Side-chain changes in a minibinder against a Micrococcaceae DUF6993 domain-containing protein

A lone arginine stands out in the binding site of the target, a DUF6993 domain-containing protein from Micrococcaceae. It projects from strands that carry both hydrophobic and polar side chains, bordered by loops offering threonines, acidic residues and exposed backbone. The binder is a helical protein of 69 residues. All complexes described here are computed models, and the binding outcomes are predictions drawn from them, not measurements.

Target sequence: MDQQAQSQPAPEQQASTPTSASPAAEATPSGQALATTSDADKAATEAMKRTVTETLTGLAAGTPKPATAQVTEVLTAAGVAPAALQVSQSRTPTGLEADAIEAAVLQGKDCVIGQVREGSVTVTVLPVLASGKCFVGS

Starting binder sequence: SRERIKKILRIMADFAKEVGAYQHFRFKYEMLRSEGLSDEEILRRLMNYMERVMDAETFYKLLERIENA

A model of the two together, with the target as the first chain:
Amino acid sequence: MDQQAQSQPAPEQQASTPTSASPAAEATPSGQALATTSDADKAATEAMKRTVTETLTGLAAGTPKPATAQVTEVLTAAGVAPAALQVSQSRTPTGLEADAIEAAVLQGKDCVIGQVREGSVTVTVLPVLASGKCFVGS
Amino acid sequence: SRERIKKILRIMADFAKEVGAYQHFRFKYEMLRSEGLSDEEILRRLMNYMERVMDAETFYKLLERIENA
């Protein structure tokens, strides 16, 4: 008998927005972008390998046994994101002196790993660990 | 002894498999072998390496396994 209590929902009939189904939103297949991305991933890993090799070789020429902080600084200055970088410590957990220092750069699904040992630099590419990181633990 | 060293190298390889780092371990081992190093020196270099790239808890588990073997 009284419509005032039921007529409050009248505004929702004008807000019928099922017309927002845009057909352009689902037209892009992702498989083609994935194949192009795979080639770009390989190129990015090789570019990072070059960067790490050049940067550590320059450091080792002046500092044959660099400390963790020195390696971190030159790699971040060369454009390596700090979140992608792990550098081993100069002293091991048992207190032994490390005979080399490793720097691992996470690049996609790869670890670009540079070692400085008594002025010699070796850089290699390995797949990420099962954890998705480049060093075990932490 | 040479047999003890080989046993320890096997333990390290098996441990690397358990912690999901076997590909990294094997690459490092093969690289050291290609340098013409003795098994004793390879073991020393691998131990130092694994201590550098593992957290302390994980490395102490490896040491305990070697001591108990």

In the starting model, binder helix 2 lies against the target's strands. Helix 3 meets target E102, R117 and the loop from T92 to A100, while helix 4 and the turn before it reach target P93, T94 and V136. Each mutant is made from the running best, initially this design, and every change is in the binder.

(1) R45→V changes a helix 3 arginine that rests against target R117 despite their shared positive charge. Predicted binding deteriorates versus the running best, and the change is dropped. Valine only grazes target D99 and R117, while binder Q23 settles against target P127. Any relief from charge repulsion is apparently outweighed by the loss of something the arginine supplies.

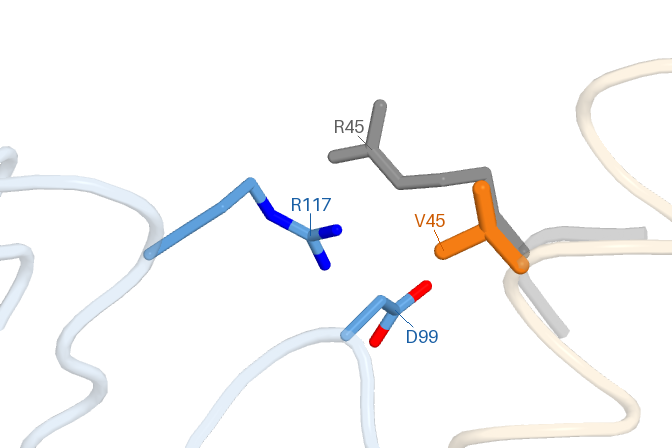
R45→V beside target D99 and R117, with the old side chain in gray, the new one in orange and target residues in blue. Only one of the repeated predictions is pictured each time, with dashes for its possible hydrogen bonds; the text follows the consensus of the predictions, so the two can differ.

(2) Q23→E places a negative charge on helix 2, where the glutamine makes marginal contact with target P127. The predicted effect on binding is neutral, so Q23 stays. Glutamate sits more fully against P127, but a proline offers no complementary charge, which may be why little is gained.

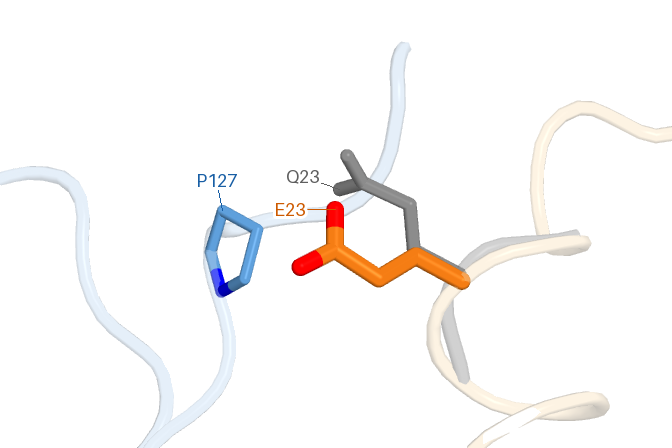
Q23→E beside target P127.

(3) E51→Q, V53→L and D55→Y alter the end of helix 3 and the following loop. E51 hydrogen-bonds to target T92 and T94. V53 and D55 touch target F135 and G137, respectively, and both form backbone hydrogen bonds with target V136. The mutant shows a large loss of predicted affinity and is discarded. The model cannot place it reliably on the target, so its contacts are unknown, and the removal of charge cannot be separated from the added bulk.

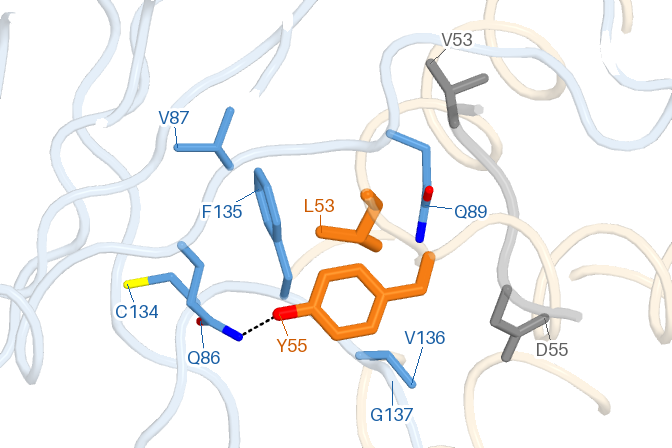
D55→Y and V53→L with target Q89, F135, V136, G137 and nearby residues.

(4) E51→D shortens the helix 3 acid that hydrogen-bonds to target T92 and T94 and leans on P93. Against the running best, this mutant wins on predicted affinity, and D51 is carried forward. Aspartate keeps the bonds to both threonines and to the T94 backbone, giving up the P93 contact. A shorter, less flexible side chain plausibly holds the same carboxylate in place at a lower entropic cost.

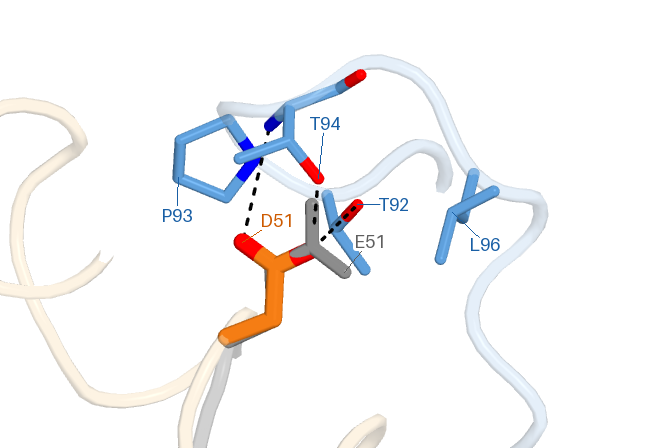
E51→D with target T92, P93, T94 and L96.

(5) R45→Y replaces the arginine beside target R117, and Y60→L replaces a helix 4 ring lying on target T94. Predicted affinity is compromised, and neither change is kept. Y45 hydrogen-bonds to target Q115, but L60 scarcely reaches T94. Binder R52 also loses its contact with target S88 and its bond to the A100 backbone, and now lies near the like-charged R117. These disturbances may outweigh the new bond, though either change could be responsible.

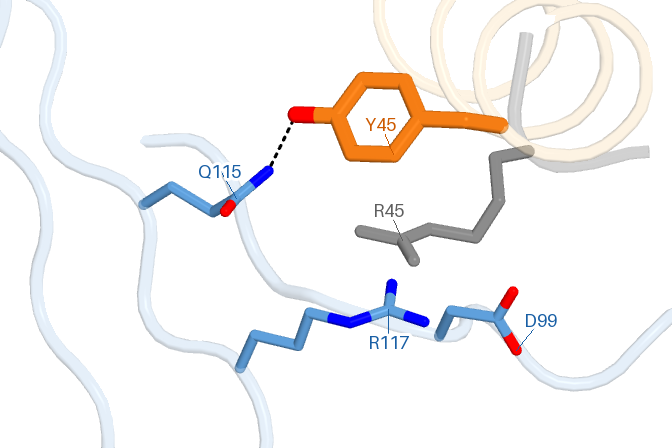
R45→Y with target D99, Q115 and R117.

(6) H24→I changes a helix 2 histidine that nestles among target C111, L126 and L129 and hydrogen-bonds to the P127 backbone. Modelled binding deteriorates sharply versus the running best, so H24 stays. Isoleucine touches target I113 and L126 but loses the other interactions, and the backbone bond between binder G20 and target A130 disappears. Although its lining is hydrophobic, this patch seems to prefer a flat ring with a polar group to a branched hydrocarbon.

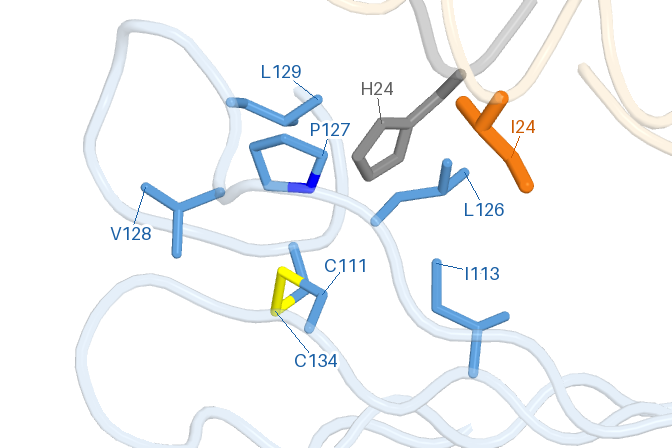
H24→I with target C111, I113, L126, P127, L129 and nearby residues.

(7) K28→L, R45→K and F59→N span helices 2, 3 and 4. K28 forms a salt bridge with target E102, R45 lies against target R117, and F59 against target T94. The predicted effect on binding is strongly negative, and the mutant is set aside. L28 loses the bridge and only brushes target Q115, K45 remains near the charge of R117 without nestling against it, and N59 still meets T94. Binder E35 gains a salt bridge to R117, while binder V53 loses contact with E102. Trading the K28 bridge for so little contact may contribute, but no change is isolated.

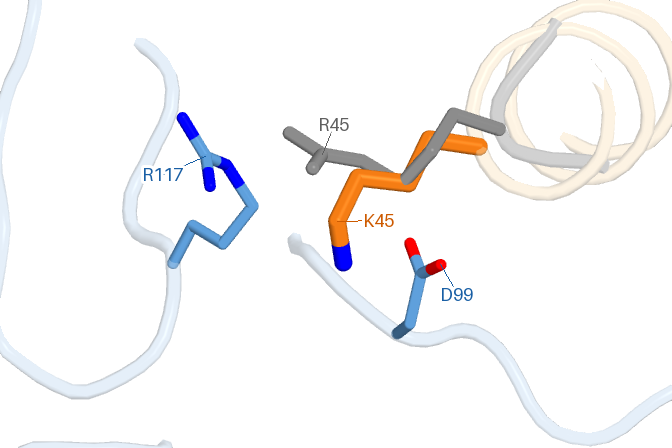
R45→K with target D99 and R117.

(8) V53→T and T58→I flank the loop between helices 3 and 4. V53 touches target E102 and F135 and bonds to V136 backbone to backbone, while T58 rests on V136. The result is a gain in predicted affinity, and both changes join D51 in the running best. T53 retains only the F135 contact, I58 stays on V136, and binder R52 gains a backbone hydrogen bond with target Q89. Isoleucine is plausibly a better partner for the nonpolar V136, although the gain belongs to the pair.

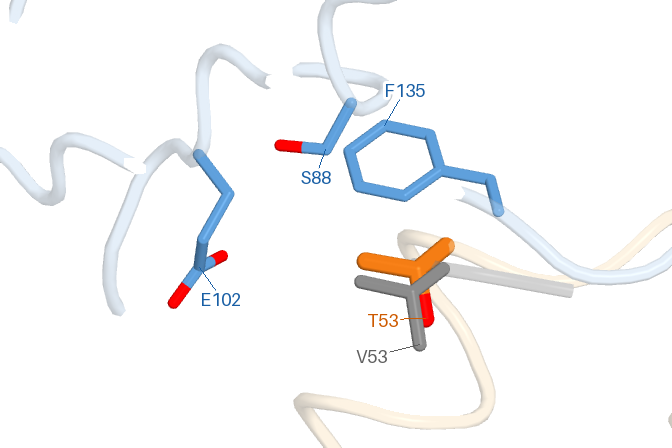
V53→T with target S88, E102 and F135.

(9) H24→Q replaces the ring among target C111, L126 and L129, and D51→E restores the longer acid at target T92 and T94. Against the running best, the mutant loses heavily on predicted affinity and is not retained. Q24 bonds to the target backbone at P127 and C134 but leaves C111, while E51 regains target P93. Binder M31 meets target T124, but binder K28 loses its salt bridge, and F59 and Y60 come away from T94. The reversal at position 51 probably contributes, given mutant 4, and losing the ring may add to the cost.

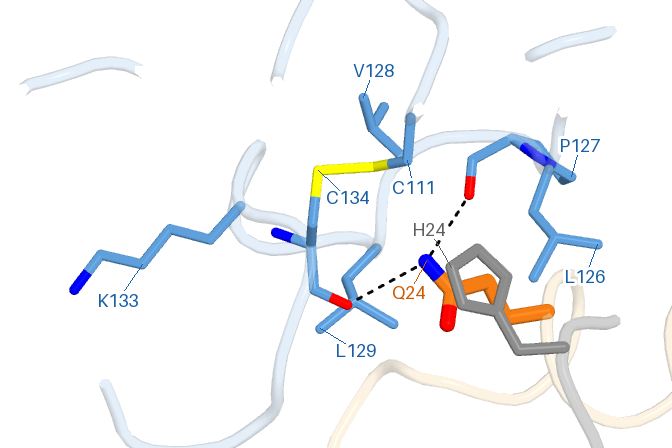
H24→Q with target C111, L126, P127, L129, C134 and nearby residues.

(10) G20→F, H24→I and D55→F put hydrophobic side chains at positions that hydrogen-bond to the target backbone. The loop residues G20 and D55 use their own backbones to reach target A130 and V136, while H24 bonds to target P127. Predicted affinity is severely compromised, and the running best stands. No dependable bound arrangement emerges. H24→I is already unfavorable alone, and the phenylalanines may also crowd places where the chains approach closely.

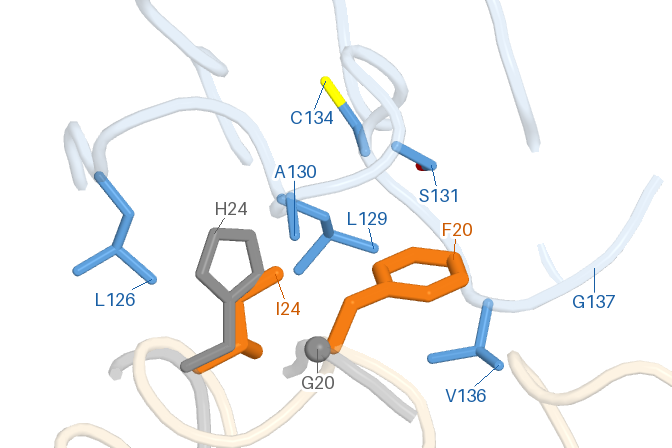
H24→I and G20→F, with the mutant laid onto the earlier design's pose, near target L126, L129, A130 and V136.

(11) R45→A trims the arginine next to target R117 to a methyl group. Computed binding deteriorates versus the running best, and R45 is retained. Alanine makes only glancing contact with target D99, although binder E35 pairs with R117 and binder N48 reaches target A98. As with valine, removing the apparent charge conflict does not help. The long side chain may support this edge of the interface, but the contacts do not fully explain the preference.

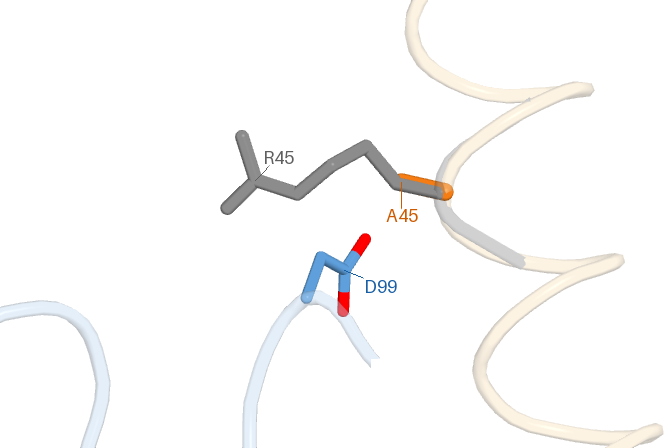
R45→A near target D99, with the old binder laid onto the new pose.

(12) R44→K changes a helix 3 residue that has no persistent contact with the target. The expected effect on binding is neutral, and R44 stays. Lysine likewise finds no lasting partner, consistent with a position that tolerates a substitution of the same charge.

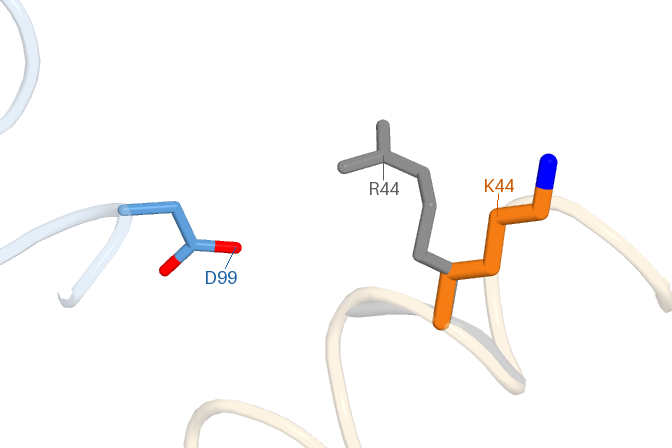
R44→K with target D99.

(13) F59→V shrinks a helix 4 side chain that lies against target T94. Predicted affinity is about level, and the change is not adopted. Valine hardly reaches T94, but binder L63 now contacts it and binder D51 bonds to its backbone. Binder N48 also meets target A98, while binder D55 loses its backbone bond to target V136. These small rearrangements may cancel out.

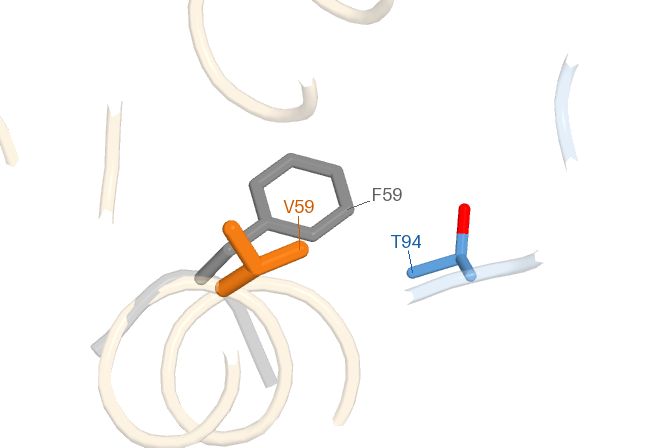
F59→V beside target T94.

(14) L63→M changes a helix 4 leucine at the fringe of target T94. Against the running best, the mutant ties on predicted affinity, so L63 remains. Methionine makes no consistent target contact, suggesting that this position contributes little to the present interface.

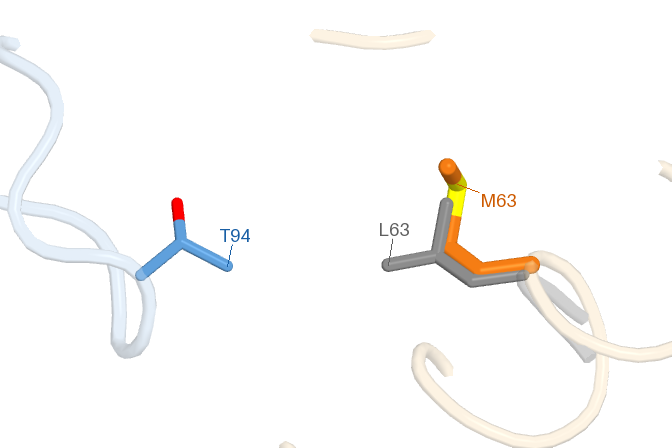
L63→M with target T94.

(15) H24→Y enlarges the ring that meets target C111, L126, L129 and the P127 backbone. Y60→F removes the hydroxyl from a residue that touches target T94 and bonds to the P93 backbone. Predicted affinity is essentially unaltered, and the pair is not adopted. Y24 keeps the P127 bond and lies against target I113, L126, P127 and L129. F60 touches P93 and T94 without a hydrogen bond, and binder G20 loses its bond to target A130. Tyrosine appears to be a workable ring at position 24, though opposing effects of the two changes could be hidden.

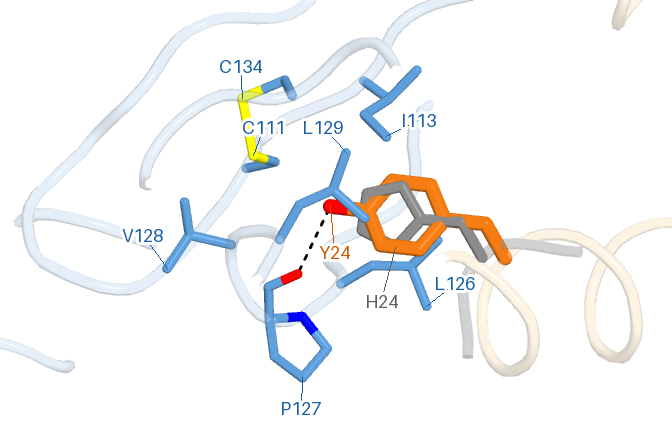
H24→Y with target C111, I113, L126, P127, L129 and nearby residues.

(16) Q23→P, H24→Y and K28→F all fall in helix 2. Q23 touches target P127, H24 occupies the patch around target L126, and K28 forms the salt bridge with target E102. Predicted binding improves over the running best, and all three changes are kept. P23 stays against P127, Y24 repeats its contacts from mutant 15, and F28 lies on target Q115. Binder F27 and M31 reach target T122, and binder E35 pairs with target R117. Binder R45 no longer rests on R117, and the backbone bonds from binder G20 and R52 to target A130 and Q89 are lost. Broader coverage of the strands may repay these losses and that of the K28 bridge, with phenylalanine reaching a surface that leucine only brushes. Proline may also steady the start of the helix, but no single change can be credited.

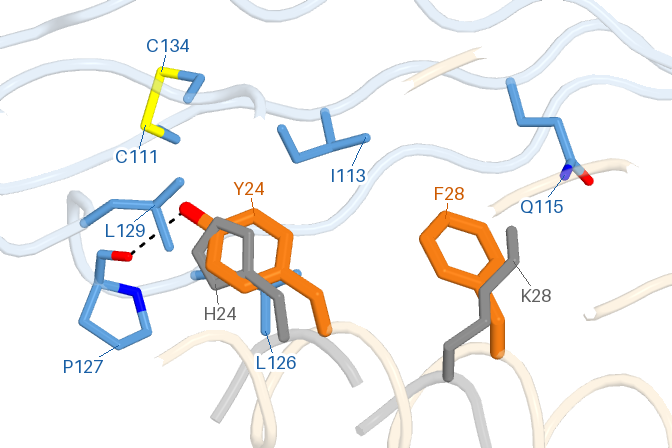
H24→Y and K28→F with target I113, Q115, L126, P127, L129 and nearby residues.

Mutant 16 is the best design overall, with predicted binding far better than that of the start. It carries Q23→P, H24→Y, K28→F, E51→D, V53→T and T58→I, and its interface is modelled with confidence.

Final binder sequence: SRERIKKILRIMADFAKEVGAYPYFRFFYEMLRSEGLSDEEILRRLMNYMDRTMDAEIFYKLLERIENA

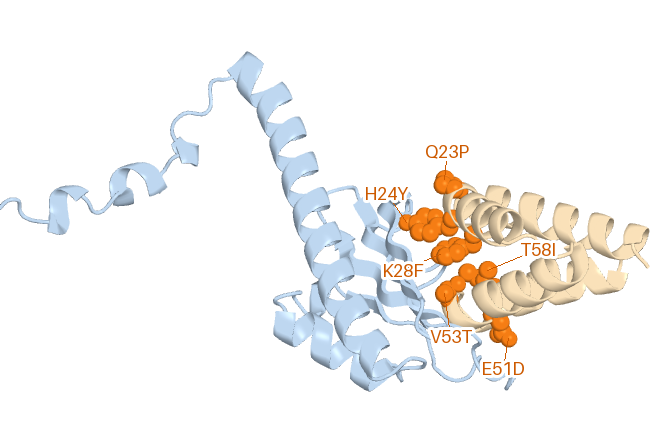
The whole final complex, with the target in pale blue, the binder in pale orange and side chains that differ from the start as orange spheres.

On the target's strands, the predictions favor a ring at binder position 24 that can both contact target L126 and L129 and hydrogen-bond to the P127 backbone. Histidine and tyrosine each do so, and the best combination sets tyrosine alongside P23 and F28, with binder F27 and M31 extending the contact to target T122. At target T92 and T94, they favor a short acid at position 51, the only improvement traced to a single change. Binder R52, never varied, bridges target D99 and E102. Around target F135 and V136, the favored pairing is a compact threonine at 53 with a hydrophobic isoleucine at 58.

The predictions disfavor isoleucine at position 24 and small side chains in place of R45, even though that arginine lies near target R117. Aromatic residues at loop positions 20 and 55 warrant caution, since they appear only in combined mutants that fare very poorly. Positions 44, 59 and 63 tolerate the individual changes tried there, with no predicted gain.